# Substitutions in a minibinder against L-2,4-diaminobutyric acid acetyltransferase

The target was a bacterial L-2,4-diaminobutyric acid acetyltransferase.

Target sequence: MSPESANSAVTLEPTFRRAEPADGKAMYELVQEMGGLELNTAYFYILFCIDFADTCVVAEVDGKLAGFVLGHRPPKRPDAVFVWQVGVAPWMRKRGLARKLLEAFLAQNPDARWLEASVTPDNTASRKLFKSVARDRGVDCEISDYMPAELFPGGHEAEDLFRIGPFDSNSNQVGKQ

Starting binder sequence: FNEGLPPKEALDEMDRMANEALDELLAKGKITEAQHKKKKAILAAMMKEIKDATAKGGFVDFKSLMFSLAYLTS

Here is the predicted structure of the unmutated complex.
């Protein structure tokens, strides 16, 4: 319907904020709605939004959860921020939100020198996403062995470490981007 | 063919190992009896959630499950 449709096209600009404890339930529910059954427990989402909130970002549109990044600082690499999961609501797909979420994640952690993630070899979308951060910021994307397959029970594939950086203080002053 | 789904045996083993870790924490005095009871309830809920989802054909993210179990039993 024309008038209502025209108004709805204006209102999909996300806002970004630090995660809060209540966001864990919302993230769990969003992942269940997405239909791709990546089985993270409710405990996982709640834990990250409480104990790791400084390295978790929420995107909202009209007060609804639109996407998120969950991460932590590896104890052996405290100048890095490591991404565990990037989630985007189905109604926000194809708008570049995952890429914007990673920038908000880095802006929330301006002292971080490195962006990291572990990615299976066949996860083309994640590999492209993280490589795009390196490209856009003019830094290297190093890929190395990290979690060999034999460490996992069952038939889980090895996970490669993506290590993007180093960033300097000028790189983290990208709030006008 | 079993590729793409975690074997039930792997989940049962993780459940047993986590329960043993919680029992060890109690025996060494690193957690109280009240904390032990609470952590056991959390573990049971986590494992039920995962097992119910795999019965419906879901895939387990073992990386995230291992992290959660290590955190719970630390």
């Amino acid at each position: 319907m024309s008038p209502e449709s025209a108004n709805s096209a204006v209102t999909l600009e996300p806002t970004f904020r630090r995660a809060e404890p209540a966001d864990g339930k919302a993230m769990y529910e969003l992942v269940q709605e997405m239909g791709g059954l990546e089985l993270n427990t409710a405990y996982f989402y709640i834990l990250f939004c409480i104990d790791f909130a400084d390295t978790c970002v929420v995107a909202e549109v009209d007060g609804k959860l639109a996407g998120f990044v969950l991460g932590h600082r590896p104890p052996k690499r405290p100048d890095a921020v490591f991404v565990w999961q990037v989630g985007v609501a189905p109604w926000m797909r194809k708008r570049g939100l995952a890429r914007k979420l990673l920038e908000a994640f880095l802006a929330q952690n301006p002292d971080a020198r490195w962006l990291e993630a572990s990615v299976t070899p066949d996860n083309t979308a994640s590999r492209k996403l993280f490589k795009s951060v390196a490209r856009d910021r003019g830094v290297d994307c190093e890929i190395s062995d990290y979690m060999p397959a034999e460490l996992f029970p069952g038939g889980h594939e090895a996970e490669d470490l993506f290590r993007i950086g180093p960033f300097d203080s000028n790189s983290n002053q990208v709030g006008k981007q | 063919f079993n590729e793409g789904l975690p074997p039930k045996e792997a989940l049962d083993e993780m459940d047993r190992m986590a329960n043993e870790a919680l029992d060890e924490l109690l025996a060494k005095g690193k957690i109280t009896e009240a904390q032990h009871k609470k952590k056991k309830a959390i573990l049971a809920a986590m494992m039920k959630e995962i097992k119910d989802a795999t019965a419906k054909g879901g895939f387990v993210d073992f990386k995230s499950l291992m992290f959660s179990l290590a955190y719970l039993t630390s």

All structures and substitution effects were inferred from computational predictions, and none was measured.

## Ile50→Pro

Ile50→Pro, in the binder's second helix, came out behind the starting sequence in the prediction. Isoleucine had rested against the target's Leu39 and Thr41, whereas the variant could not be placed reliably. Proline lacks the backbone NH needed for helical hydrogen bonding, so it may have disturbed the helix as well as those contacts. The starting design remained the parent sequence, on which the next variant was built.

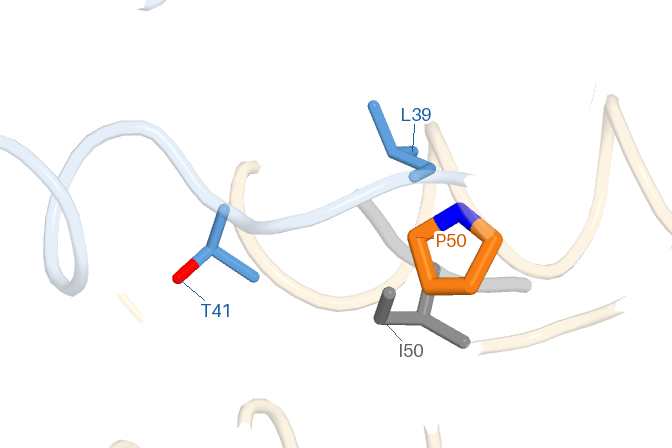
Ile50→Pro, with the old side chain in gray, the new one in orange, and target residues Leu39 and Thr41 in blue. Throughout, dashed lines are the polar contacts of just the one model drawn; a bond that most other predictions lack is treated as absent in the text.

## Asp61→Thr and Leu72→Ala

Pairing Asp61→Thr, in a binder loop, with Leu72→Ala, in the third helix, put the variant far behind, and both were dropped. Asp61 had sat near the target's similarly charged Glu38, and Leu72 against its Tyr43. Shortening the leucine may have cost more than removing the repulsion gained, but no dependable complex emerged to show this.

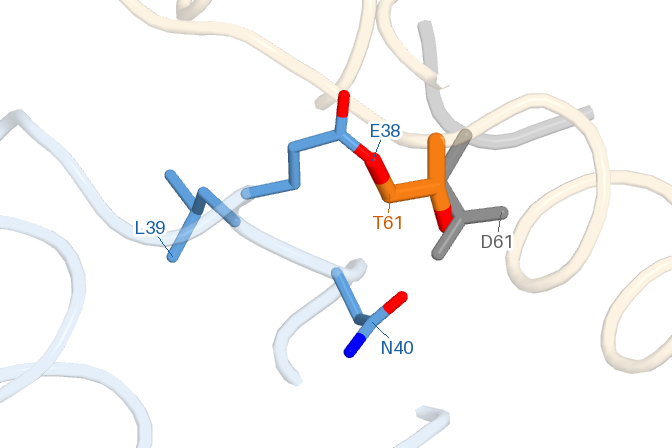
Asp61→Thr beside target residues Glu38, Leu39 and Asn40.

## Ala53→Tyr and Lys63→Ile

With Ala53→Tyr in its second helix and Lys63→Ile in its third, the binder fell far behind, leaving the parent sequence unchanged. Lys63 had lain along the target's Trp84 and Met147, hydrogen-bonded to Ser118 and formed a salt bridge with Glu159. Isoleucine can make neither polar interaction. Tyrosine might also have crowded the target's Leu39, which Ala53 had touched, though the variant's placement was too uncertain to tell.

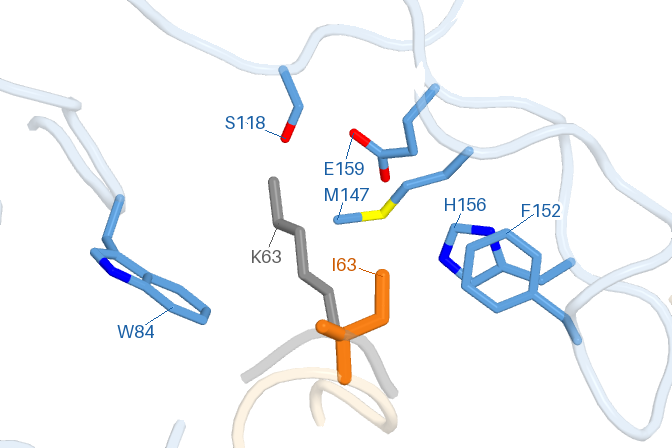
Lys63→Ile among target residues including Trp84, Ser118, Met147 and Glu159.

## Lys63→Phe and Ser68→Ile

The third-helix substitutions Lys63→Phe and Ser68→Ile came out far behind and were discarded. No convincing complex was predicted. Phenylalanine, like isoleucine before it, offered no charge for the target's Glu159, which suggested that hydrophobic bulk could not replace lysine. However, enlarging the binder's Ser68 beside the target's Tyr43 could also have been responsible.

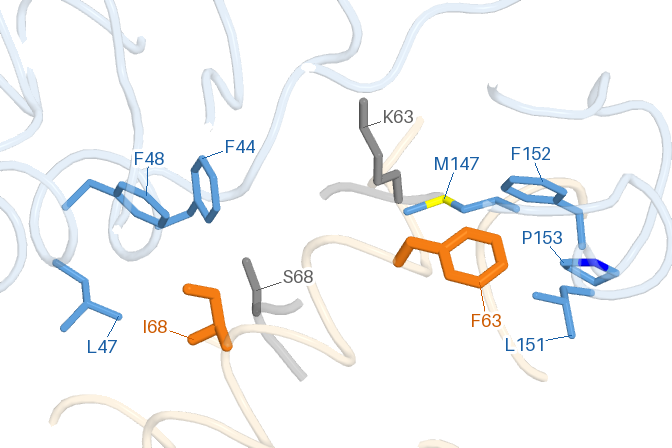
Lys63→Phe and Ser68→Ile near target residues including Phe44, Leu47, Met147 and Phe152.

## Gly58→Phe

Gly58→Phe, in the loop before the binder's third helix, finished about level with the parent sequence and was not adopted. Glycine had only grazed the target's Leu37 and Leu39, while the new ring settled against Gly36 and Leu39. Losses elsewhere may have offset this: the binder's Ile50 and Ala53 parted from Leu39, and its Phe62 from the target's Pro153.

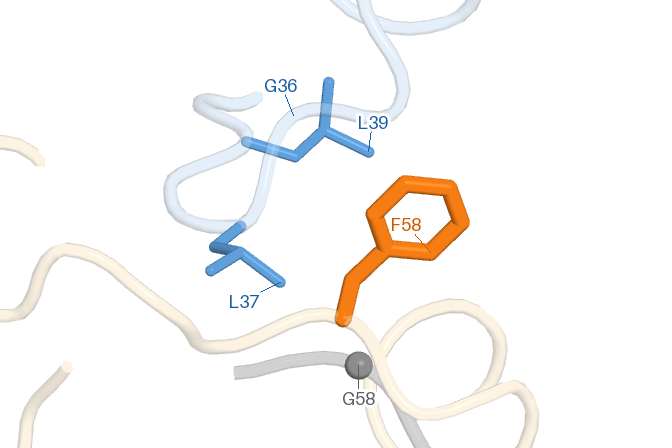
Gly58→Phe with target residues Gly36, Leu37 and Leu39.

## Tyr71→Val

On its own, Tyr71→Val in the binder's third helix left the variant far behind, so tyrosine stayed. Its ring had contacted the target's Leu47, Asp51 and Phe52, and it had hydrogen-bonded to Asp51. Valine is much shorter and has no hydroxyl, which probably explained why the binder no longer found a well-defined position.

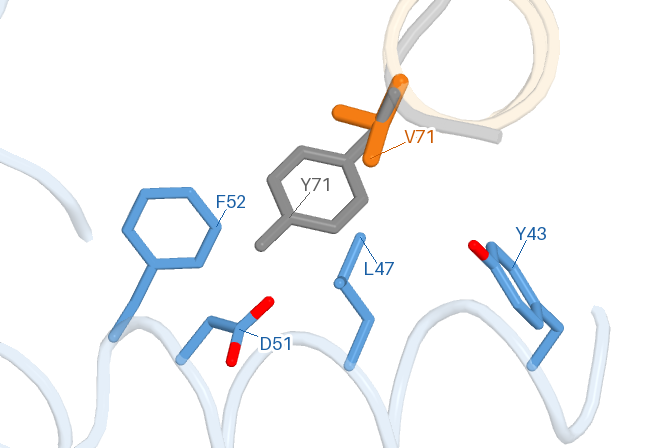
Tyr71→Val facing target residues Tyr43, Leu47, Asp51 and Phe52.

## Ser68→Leu and Tyr71→Ala

A variant carrying Ser68→Leu and Tyr71→Ala in the same helix landed far behind and was set aside. Its docking was unresolved. Given the valine result, losing the binder's tyrosine could have been enough, so the effect of leucine beside the target's Tyr43 remained unknown.

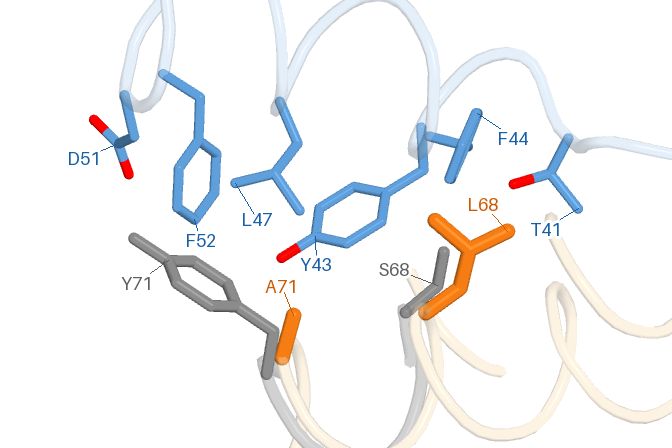
Tyr71→Ala and Ser68→Leu, laid onto the parent sequence's pose, near target residues including Tyr43, Leu47, Asp51 and Phe52.

## Ser68→Pro

The prediction placed Ser68→Pro far behind, and serine was retained. This small binder residue had fitted against the target's Tyr43, but with proline there was no trustworthy arrangement. Proline plausibly distorted the third helix between Phe67 and Tyr71, so the result said little about which side-chain size was preferred.

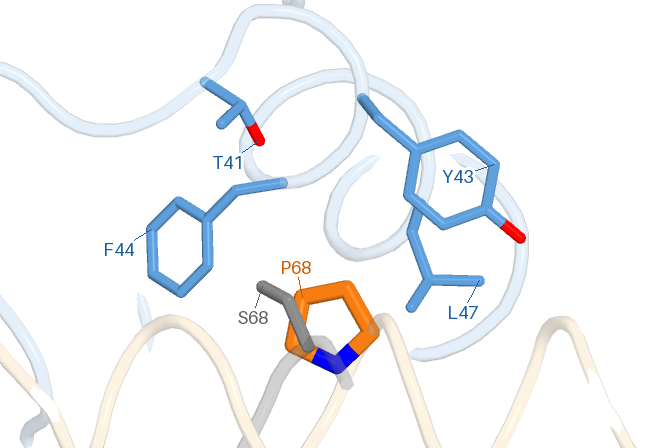
Ser68→Pro near target residues Thr41, Tyr43, Phe44 and Leu47.

## Phe59→Lys and Asp61→Asn

Together, the binder loop substitutions Phe59→Lys and Asp61→Asn came out far ahead, and this variant became the parent sequence. Phe59 had made backbone hydrogen bonds with the target's Leu37 and Leu39. Lys59 kept the bond to Leu39 and added a salt bridge with Glu38.

Where Asp61 had presented a like charge to Glu38, neutral Asn61 hydrogen-bonded to the target's Glu38 and Asn40 and paired with the backbone of Leu39. The loop appeared better matched to its acidic neighbour, although neither substitution could be credited alone.

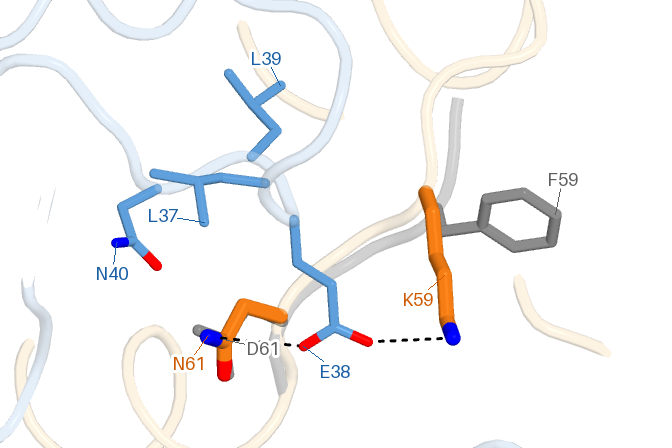
Phe59→Lys and Asp61→Asn alongside target residues Leu37, Glu38, Leu39 and Asn40.

## Lys59→Met

Lys59→Met, in the same loop, fell behind the new parent sequence and was not kept. Methionine preserved the backbone bond to the target's Leu39 but lost the packing and salt bridge with Glu38. Because both side chains are long and flexible, charge was the likely difference, though the binder's Leu72 also lost contact with the target's Tyr43.

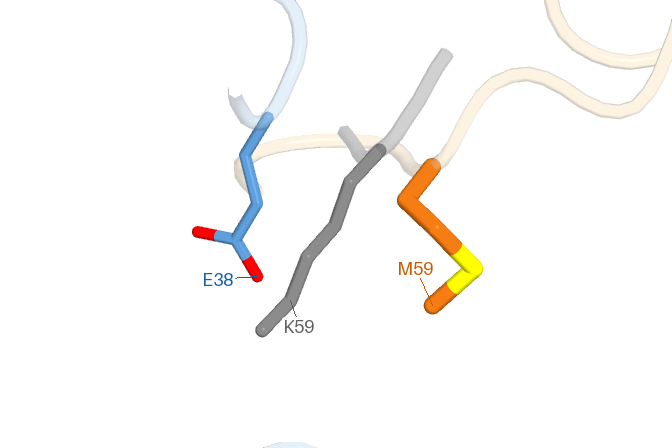
Lys59→Met beside target residue Glu38.

## Met46→Ile

Met46→Ile, in the binder's second helix, moved the design ahead and was carried forward. Methionine had touched the target's Thr41 and Tyr43, while isoleucine touched only Tyr43. The binder's Ile50 and Leu72 also eased away from the target's Leu39 and Tyr43, respectively. The contacts did not explain the gain, though a less flexible side chain may have suited this site.

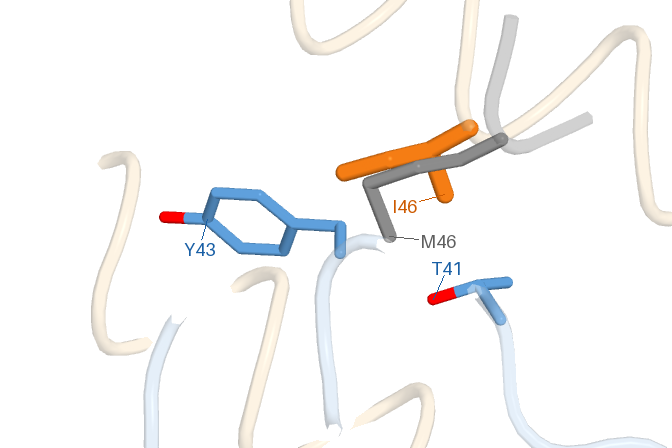
Met46→Ile with target residues Thr41 and Tyr43.

## Glu49→Leu and Tyr71→Val

Combining Glu49→Leu in the second helix with Tyr71→Val in the third sent the binder far behind, and neither was retained. Glu49 had contacted the target's Thr41 and hydrogen-bonded to Tyr28 and the backbone of Ala42, bonds that a leucine side chain cannot make. The variant had no reliable placement, but Tyr71→Val had done that alone, leaving the importance of Glu49 unsettled.

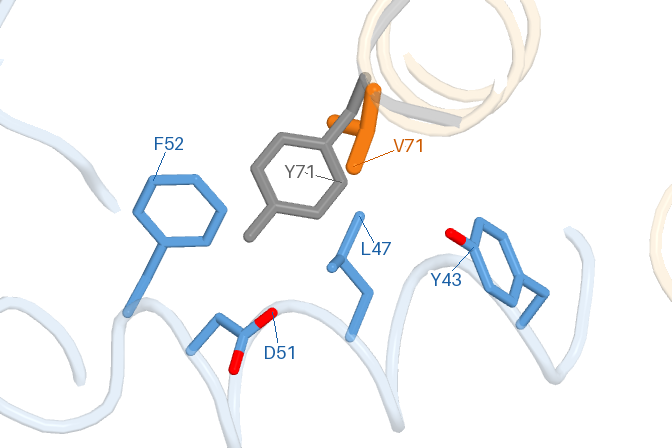
Tyr71→Val, laid onto the parent sequence's pose, with target residues Tyr43, Leu47, Asp51 and Phe52.

## Ile50→Tyr and Phe67→Met

Ile50→Tyr and Phe67→Met, in the binder's second and third helices, ended far behind, so the parent sequence stood. Phe67 had nestled among the target's aromatic Phe48, Phe52 and Trp84, and Ile50 against Thr41. Methionine may have filled the aromatic site poorly, or tyrosine may have been too bulky. With no credible complex, the two could not be distinguished.

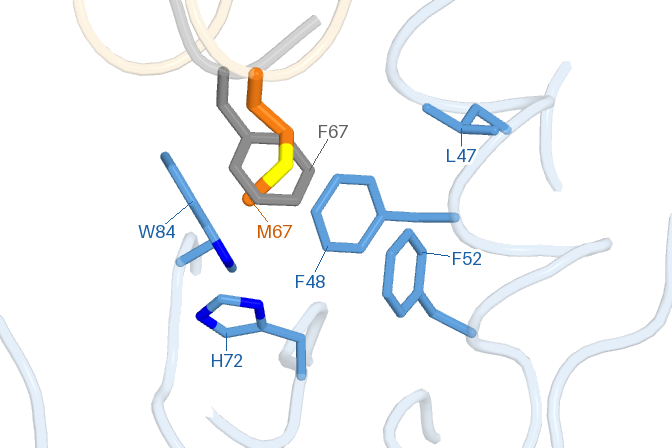
Phe67→Met among target residues Leu47, Phe48, Phe52, His72 and Trp84.

## Glu3→Asn and Gly58→Ile

Glu3→Asn and Gly58→Ile, in separate binder loops, came out ahead and both entered the parent sequence. Glu3 had made no lasting contact, whereas Asn3 lay against the target's Glu150 and hydrogen-bonded to its backbone. Removing a negative charge may have allowed that approach. Ile58, much like glycine, only brushed the target around Leu39.

Meanwhile, the binder's Met14 left the target's Pro153, and its Asn61 and Lys63 lost hydrogen bonds to Asn40 and the Ser118 backbone, respectively. Asn3 offered the more visible explanation, but neither substitution was tested alone.

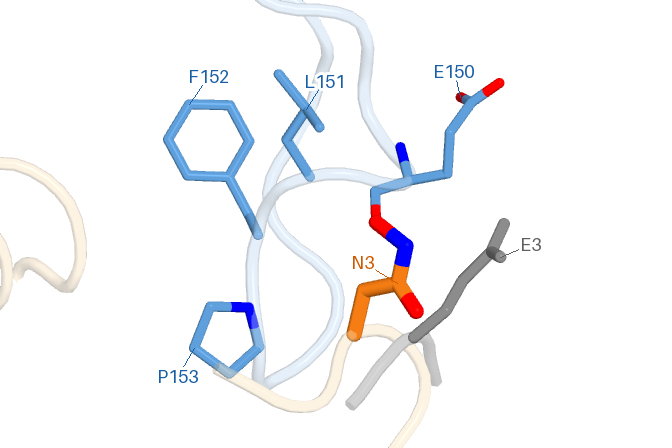
Glu3→Asn near target residues Glu150, Leu151, Phe152 and Pro153.

## Leu72→Phe

With Leu72→Phe, near the end of the binder's third helix, the variant dropped far behind, and leucine stayed. Leucine had only skimmed the target's Tyr43, while phenylalanine made fuller contact. The binder's Met14 also regained the target's Pro153, and Lys59 recovered a salt bridge with Glu38 that had lapsed in the parent sequence. These gains left the outcome unexplained and showed that added contacts need not improve a prediction.

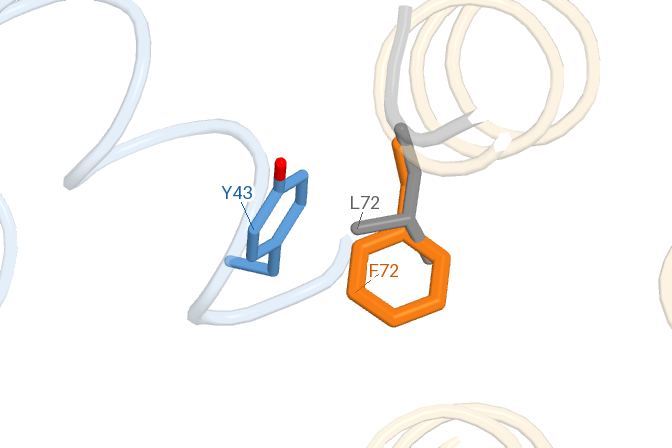
Leu72→Phe beside target residue Tyr43.

## The resulting design and what the predictions favored

The best design carried Glu3→Asn, Met46→Ile, Gly58→Ile, Phe59→Lys and Asp61→Asn. It came out far ahead of the start, with a confidently predicted interface.

Final binder sequence: FNNGLPPKEALDEMDRMANEALDELLAKGKITEAQHKKKKAILAAIMKEIKDATAKGIKVNFKSLMFSLAYLTS

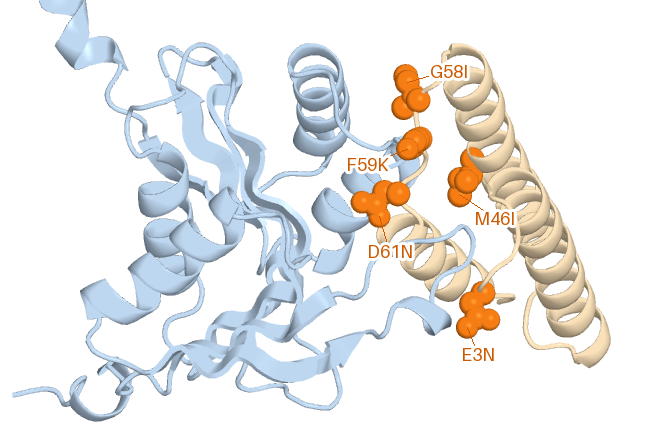
The final complex, with the target in pale blue, the binder in pale orange, and side chains that differ from the start as orange spheres.

The binder's third helix carried the core of the modelled interface. The predictions favored a long, positive side chain at position 63 for the target's Glu159, an aromatic ring at 67 among Phe48, Phe52 and Trp84, and tyrosine at 71 reaching Asp51. Of these, only Tyr71 was tested alone. Small serines at binder positions 64 and 68 met the target's Asn40 and Tyr43.

Around this core, the predictions favored lysine at binder position 59 and a neutral amide at 61 near the target's Glu38, with both backbones bonded to Leu39. Isoleucine at 46 suited the target's Tyr43, while the binder's Glu49 bonded to Tyr28. Asparagine at 3, facing the target's Glu150, was favored in company with isoleucine at 58.

The predictions argued against proline at helical positions 50 and 68, small side chains at 71 and phenylalanine at 72. Less conclusively, they disfavored hydrophobic replacements for Lys63 and negative charges facing the target's Glu38 or Glu150.